A phenylalanine on a loop of the target, a DUF4440 domain-containing protein from Kurthia, meets side chains from both CDR1 and CDR3 of the starting nanobody. Every structure and binding outcome here is computed, with no measured affinity behind it.

Target: MMQIYDLEMRLQDYVYDEFDQMMDEDFIEFGTIGTQYTKQDQLNAIGKESPPTERFFRVEDYEERFVDESVILVTYKTTNILTKQQALRSSIWRKKEKDWKLFFHQGTLIK

Starting nanobody: QVQLVQSGGGLVQAGGSLRLSCAASVRIFRDILMGWYRQAPGKQRELVADITSGGITVYADSGKGRFTISRDNAKNTVYLQMNRLKPEDTAVYYCHAFDLDDGRLLAWGQGTQVTVSS

Predicted structure:
Amino acid sequence: MMQIYDLEMRLQDYVYDEFDQMMDEDFIEFGTIGTQYTKQDQLNAIGKESPPTERFFRVEDYEERFVDESVILVTYKTTNILTKQQALRSSIWRKKEKDWKLFFHQGTLIK
Amino acid sequence: QVQLVQSGGGLVQAGGSLRLSCAASVRIFRDILMGWYRQAPGKQRELVADITSGGITVYADSGKGRFTISRDNAKNTVYLQMNRLKPEDTAVYYCHAFDLDDGRLLAWGQGTQVTVSS
């Protein structure tokens, strides 16, 4: 049973209110070339009235592993549909009250 | 933080042409997708055209054959040439930039009005 799959996929839509609700206040992302992003960095880029973006990743090998009752490690492989560049990606989601929040994300390009 | 500054647009008669420009505030040495969406009154925002840093283009059916997207990587600028404009092309056109490797939206432009009169 994949409890987080739809949430992880919706991150590709870049909808402000959804991001604001899904992301942990302490969220950090490491980009593929060593950049670091915070929740506020993501929200600043999106803008409140922006439409959903196109989804550019095909997802394969999706897995969820409970680290404990309130923490899930998500791993998967993406293929960029335009450039064919592949990456391995990981996310950590943690439960706050009754909601799962994205706590960490990192992608690593496959050469 | 990337900022996108749009220019061009305006009022034109059906059959005419317009060229939109979108310049990024900083040089980005990554595989960055840039392009346009548009939103007509009472409709949802829709893709018009995209172009990668490497020159791969995507066109929506509505403008295919009439619109050409191009890119000057040295100036961090993309251009949309719109020919044989029709009243149904009337919309606000929004430029965007997206990091294809990180899967991240970087910015939207402020929007520019295109109005095509009959």

Numbering runs sequentially along each chain, without an antibody scheme. That phenylalanine is target F56. All swaps are in the nanobody, and each mutant is built on the current lead, initially the starting sequence.

Nanobody L33 in CDR1 and L100 in CDR3 both rest on target F56. L33 also touches target L82, while L100 packs against target N80 and hydrogen-bonds to it through the backbone. How does L33→V/L100→I compare with the current lead in predicted affinity?

Prediction: It falls far short, with no reliable pose. Both new side chains branch close to the backbone and may fit poorly around F56, but their effects cannot be separated.

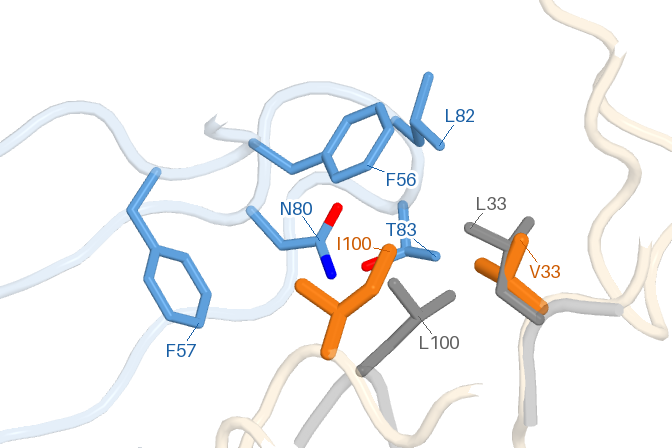
L33→V/L100→I near target F56, N80 and L82, with old side chains in gray, new ones in orange and target residues in blue. Only one of the repeated predictions is pictured each time, with dashes for its possible hydrogen bonds; a bond that most other predictions lack is treated as absent in the text.

Further along CDR3, R104 lies against target Y37 and hydrogen-bonds to target Q42. Does L100→F/R104→L, which also replaces the leucine on F56, render the binder less effective in the model?

Prediction: Yes, much less effective, and no dependable pose emerges. The ring may crowd position 100, and leucine at 104 cannot make arginine's hydrogen bond; either could be responsible.

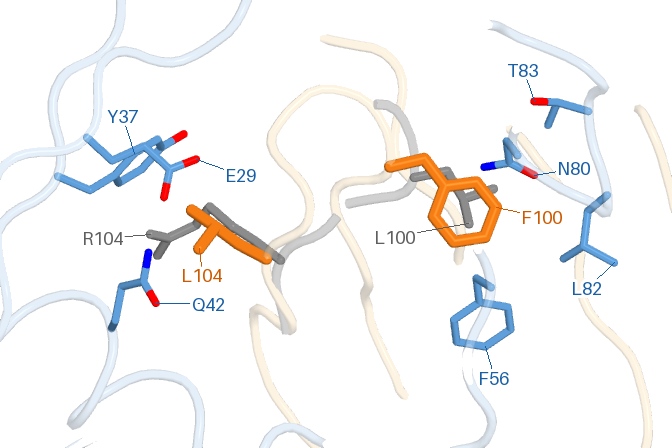
L100→F/R104→L near target Y37, Q42, F56 and N80.

Would you expect L100→G alone, removing the side chain that meets target F56 and N80, to loosen the modelled hold?

Prediction: Yes, it loosens greatly, leaving the pose uncertain. Glycine can still make backbone hydrogen bonds, so lost packing or a floppier CDR3 is the likelier cause.

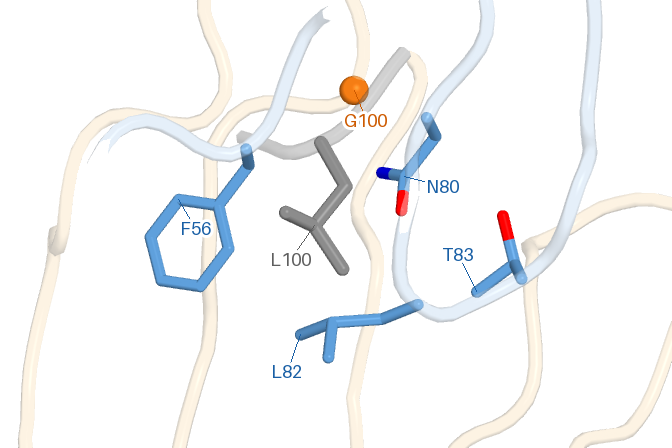
L100→G near target F56, N80 and L82.

G103 in CDR3 meets the target only through a backbone hydrogen bond to Y14. Is G103→R worth pursuing for predicted binding?

Prediction: Yes, it binds better and becomes the current lead. R103 keeps that bond, packs against target Q12, F57, Y76 and R89, and hydrogen-bonds to Y76. Filling space that glycine leaves empty seems to outweigh both the like charge of R89 and the loss of L100's backbone bond to N80.

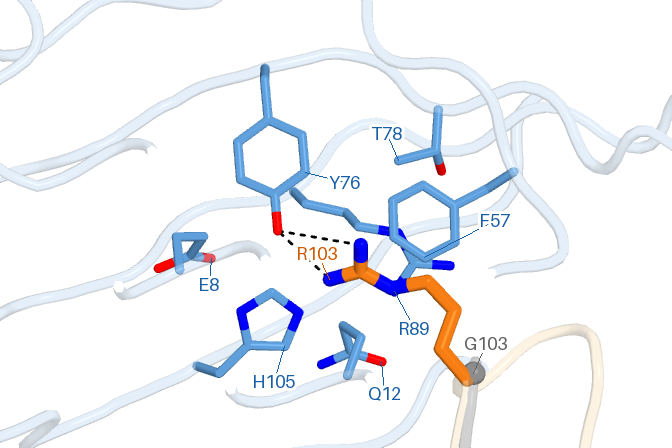
G103→R among target Q12, F57, Y76 and R89.

R104 contacts target Y37 and Q42, and its neighbour L105 packs on target Y14 and I46, with a backbone bond to Q42. Imagine a mutant differing from the current lead only by R104→M/L105→W. How would its computed affinity compare?

Prediction: Lower affinity. M104 lies along target Y37, D41 and Q42 without the hydrogen bond, and W105 touches A45 and I46 but misses Y14. R103 gains a bond to target H105, yet several packing contacts go, including nanobody F98 on F56. The indole may be seated awkwardly here.

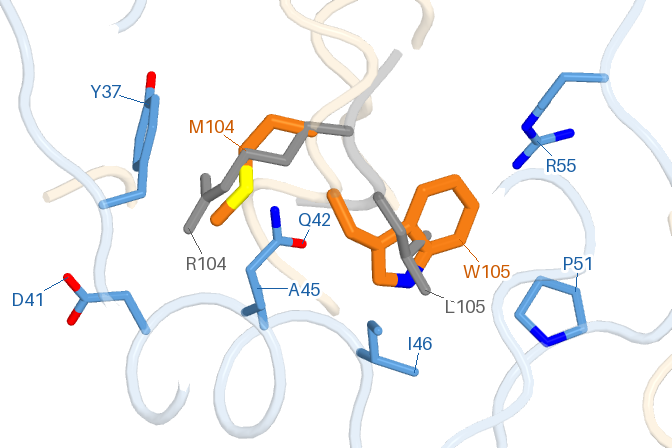
R104→M/L105→W near target Y37, Q42, A45 and I46.

How does R104→M by itself, replacing the arginine on target Y37 and Q42, compare with the current lead in predicted affinity?

Prediction: It falls short. Methionine packs against target E29, Y37 and Q42, but both the side-chain bond and L105's backbone bond to Q42 disappear. Losing them probably costs more than the packing returns.

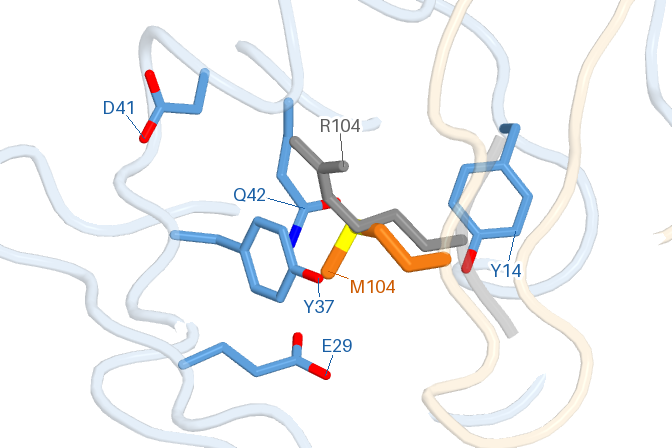
R104→M beside target E29, Y37 and Q42.

F29 in the nanobody's CDR1 has no lasting contact with the target. Does F29→W/R104→M, again replacing the arginine at target Q42, make the modelled binder less effective?

Prediction: Yes, much less effective. W29 reaches target I33 and M104 stays on Y37 and Q42, but R103 loses its packing on Q12 and Y76. Since R104→M alone costs less, the larger ring appears to add harm despite its new contact.

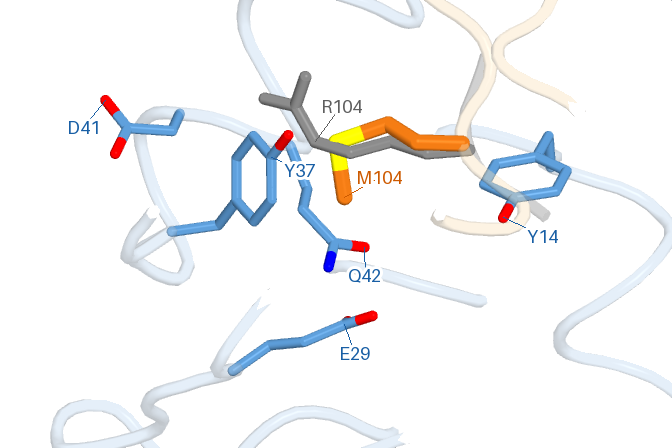
The R104→M swap of this mutant beside target Y37 and Q42.

Would you expect L105→A, trimming the leucine that covers target Y14 and I46, to loosen the predicted hold?

Prediction: Yes, it loosens greatly. Alanine only grazes target A45, and despite some new contacts elsewhere, F98 leaves F56 and R103 loses its bond to Y76. Bulk at 105 probably helps seat the whole CDR3 loop.

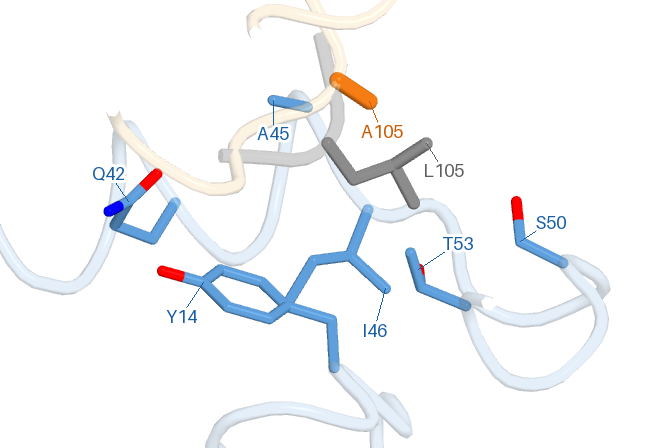
L105→A near target Y14, A45 and I46.

Is F29→T/R104→M/L105→W worth pursuing for predicted binding? It replaces the non-contacting phenylalanine, the arginine on target Y37 and Q42, and the leucine on Y14 and I46.

Prediction: Yes, it binds better, and all three swaps enter the current lead. M104 packs on target E29, Y37 and Q42. W105 now spans Y14, A45, I46 and T53 and hydrogen-bonds to T53, as its indole NH allows. Only F29→T separates this mutant from the earlier R104→M/L105→W, so threonine makes the difference in this setting. It has no steady target contact, so the contacts do not explain how; an indirect effect on loop shape is possible.

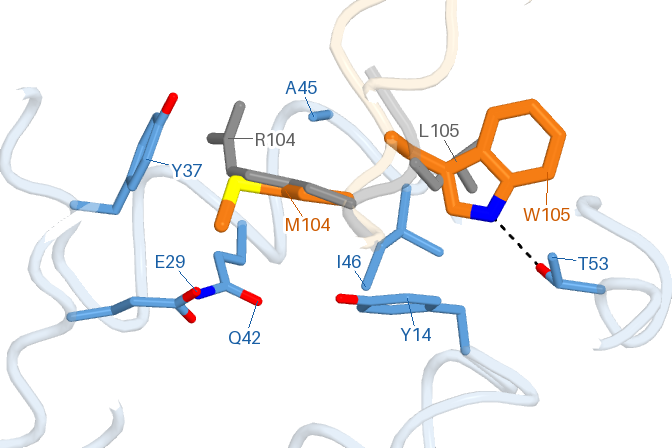
The R104→M/L105→W swaps of this mutant among target Y14, Y37, Q42, I46 and T53.

D31 in CDR1 just brushes target T83, and V58 in CDR2 just brushes target L82. Imagine the current lead with D31→S/V58→I. How would its computed affinity compare?

Prediction: Higher affinity, and both swaps carry forward. S31 makes no steady contact, while I58 packs on target F56 and L82. L100 also gains L82, though W105 leaves I46. Isoleucine's extra carbon plausibly fills out this hydrophobic cluster, but removing the aspartate may contribute too.

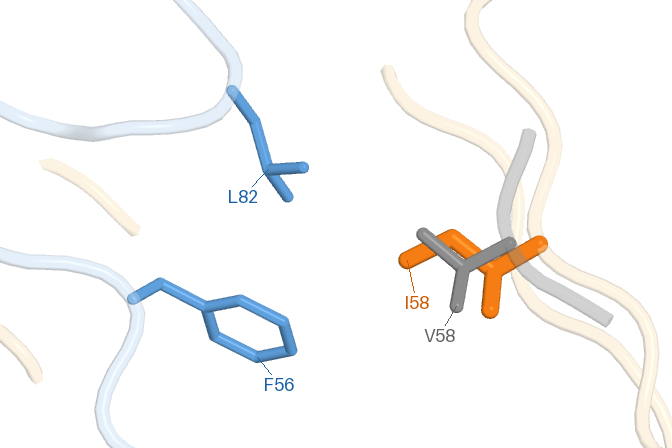
The V58→I swap of this mutant beside target F56 and L82.

L33 now rests on target F56, and L100 on F56 and L82. How does L33→F/L100→M compare with the current lead in predicted affinity?

Prediction: It falls far short. F33 touches both target residues and M100 only F56, but the pose shifts. Nanobody I58 loses F56, T52 loses L82, and D102 comes near the like charge of target E29. The reshaped pair may displace its neighbours in an already snug cluster.

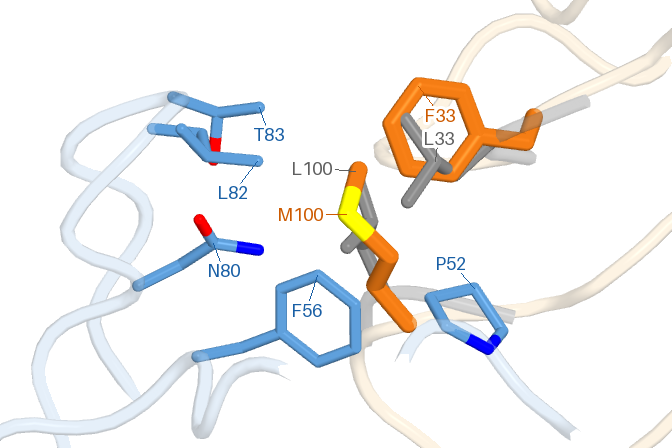
L33→F/L100→M near target F56 and L82.

M104 lies on target Y37 and Q42, while W105 meets Y14, A45 and T53. Does M104→Q/W105→V render the binder less effective in the model?

Prediction: Yes, much less effective, with no trustworthy pose. Valine probably covers too little surface, echoing alanine at 105, although glutamine may share the blame.

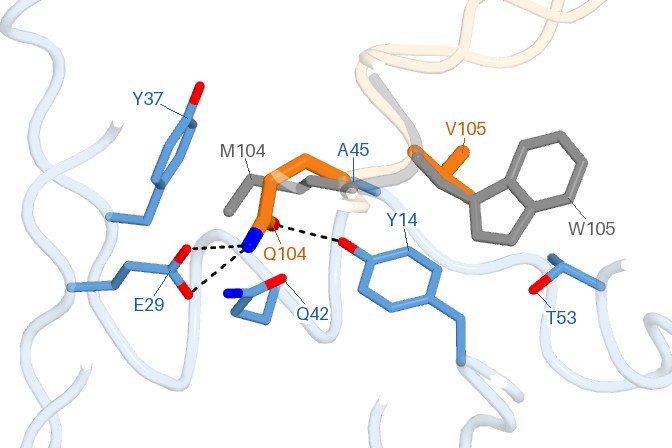
M104→Q/W105→V near target Y14, Y37, Q42 and T53.

R30 in CDR1 packs on target I33. D101 in CDR3 touches target L109 and makes a backbone hydrogen bond to R89. Would you expect R30→N/D101→E to loosen the modelled hold?

Prediction: Yes, it loosens greatly. E101 keeps those contacts, adds target F57 and Q85, and forms a salt bridge with R89, while N30 only skims T83. However, the pose shifts and both L33 and I58 lose F56. The salt bridge apparently cannot repay that disruption, whichever swap causes it.

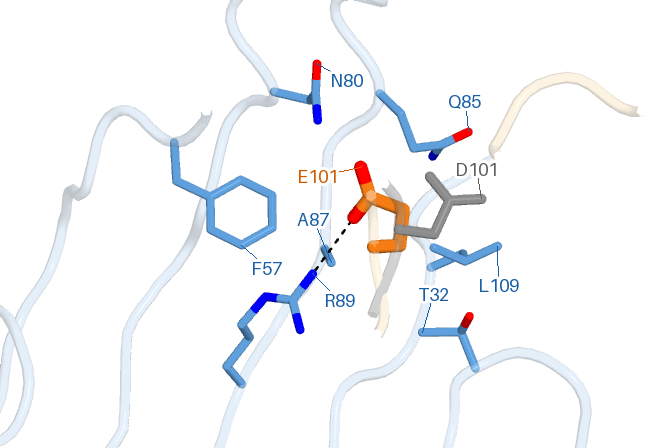
The D101→E swap of this mutant near target F57, Q85, R89 and L109.

D102 in CDR3 packs on target G31 and hydrogen-bonds to Y37 and to the side chain and backbone of T32. I58 sits on F56 and L82, and W105 on Y14, A45 and T53. Is I58→V/D102→N/W105→I worth pursuing for predicted binding?

Prediction: No, it binds far worse and finds no reliable pose. Asparagine turns an accepting oxygen into a donor group, which could upset those bonds, but the other swaps shrink packing side chains, so no single cause stands out.

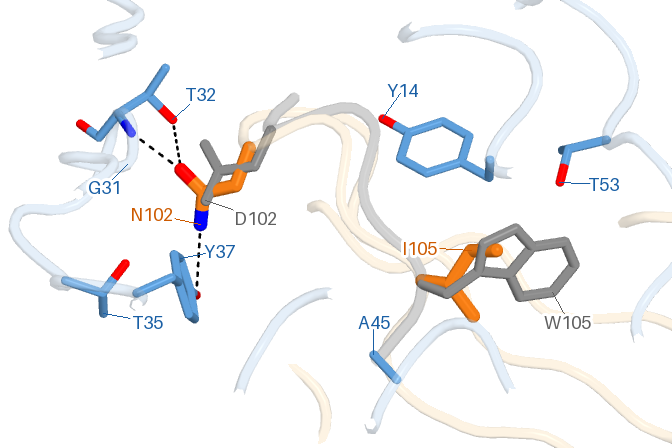
The D102→N/W105→I swaps of this mutant near target Y14, T32, Y37 and T53.

Imagine the current lead with only M104→N, replacing the methionine along target Y37 and Q42. How would its computed affinity compare?

Prediction: Much lower affinity. N104 hydrogen-bonds to target E29 and Q42, and through its backbone to Y14, but no longer packs on Y37. Arginine and methionine both reach along that ring, suggesting that short-range polar bonds cannot replace their packing.

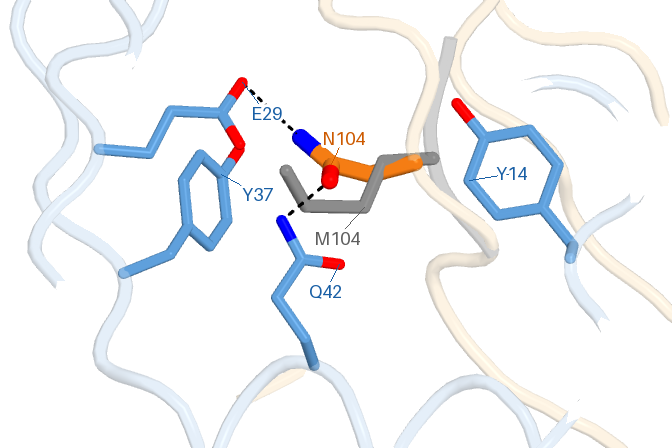
M104→N among target Y14, E29, Y37 and Q42.

D101 meets target R89 and L109, and R103 nestles among Q12, F57, Y76 and R89. How does D101→Y/R103→Q compare with the current lead in predicted affinity?

Prediction: It falls far short, without a dependable pose. Tyrosine may crowd the site and removes a negative charge near R89, while glutamine may not reach Y76. Their contributions remain unresolved.

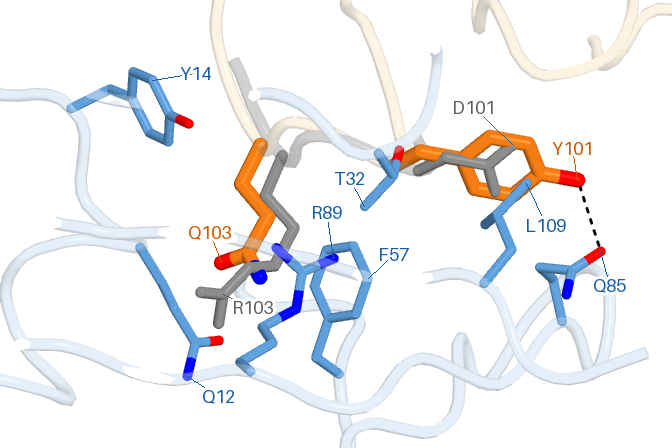
D101→Y/R103→Q near target Q12, F57, R89 and L109.

The best design overall carries F29→T/D31→S/V58→I/G103→R/R104→M/L105→W. It is predicted to bind far better than the starting nanobody, with a confidently modelled interface.

Final nanobody: QVQLVQSGGGLVQAGGSLRLSCAASVRITRSILMGWYRQAPGKQRELVADITSGGITIYADSGKGRFTISRDNAKNTVYLQMNRLKPEDTAVYYCHAFDLDDRMWLAWGQGTQVTVSS

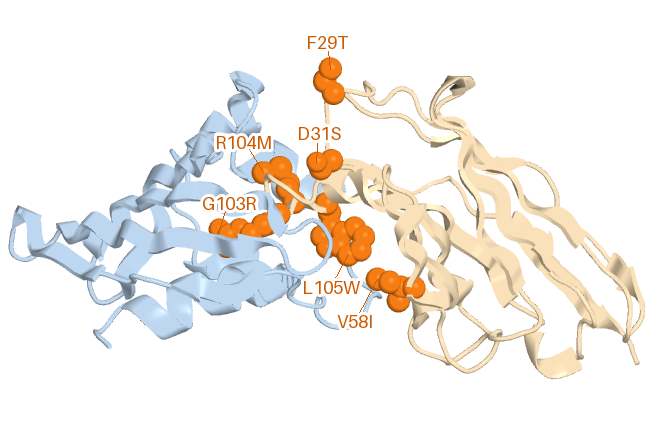
The whole final complex, with the target in pale blue, the nanobody in pale orange and side chains that differ from the start as orange spheres.

For this target, the predictions favor an interface carried by CDR3 and supported by an aliphatic cluster of nanobody L33, I58 and L100 around target F56 and L82. They favor arginine at 103 reaching target Y76, a long side chain at 104 lying along Y37, and a large hydrophobic one at 105 covering Y14. Methionine and tryptophan at 104 and 105 come out ahead only alongside threonine at 29. Aspartates at 101 and 102, by target R89 and T32 respectively, are worth keeping, though neither is tested alone. The predictions disfavor stripping the side chain from 100 or 105, placing asparagine at 104, enlarging 29, and adding contacts at the price of the packing around target F56 together with a shifted pose.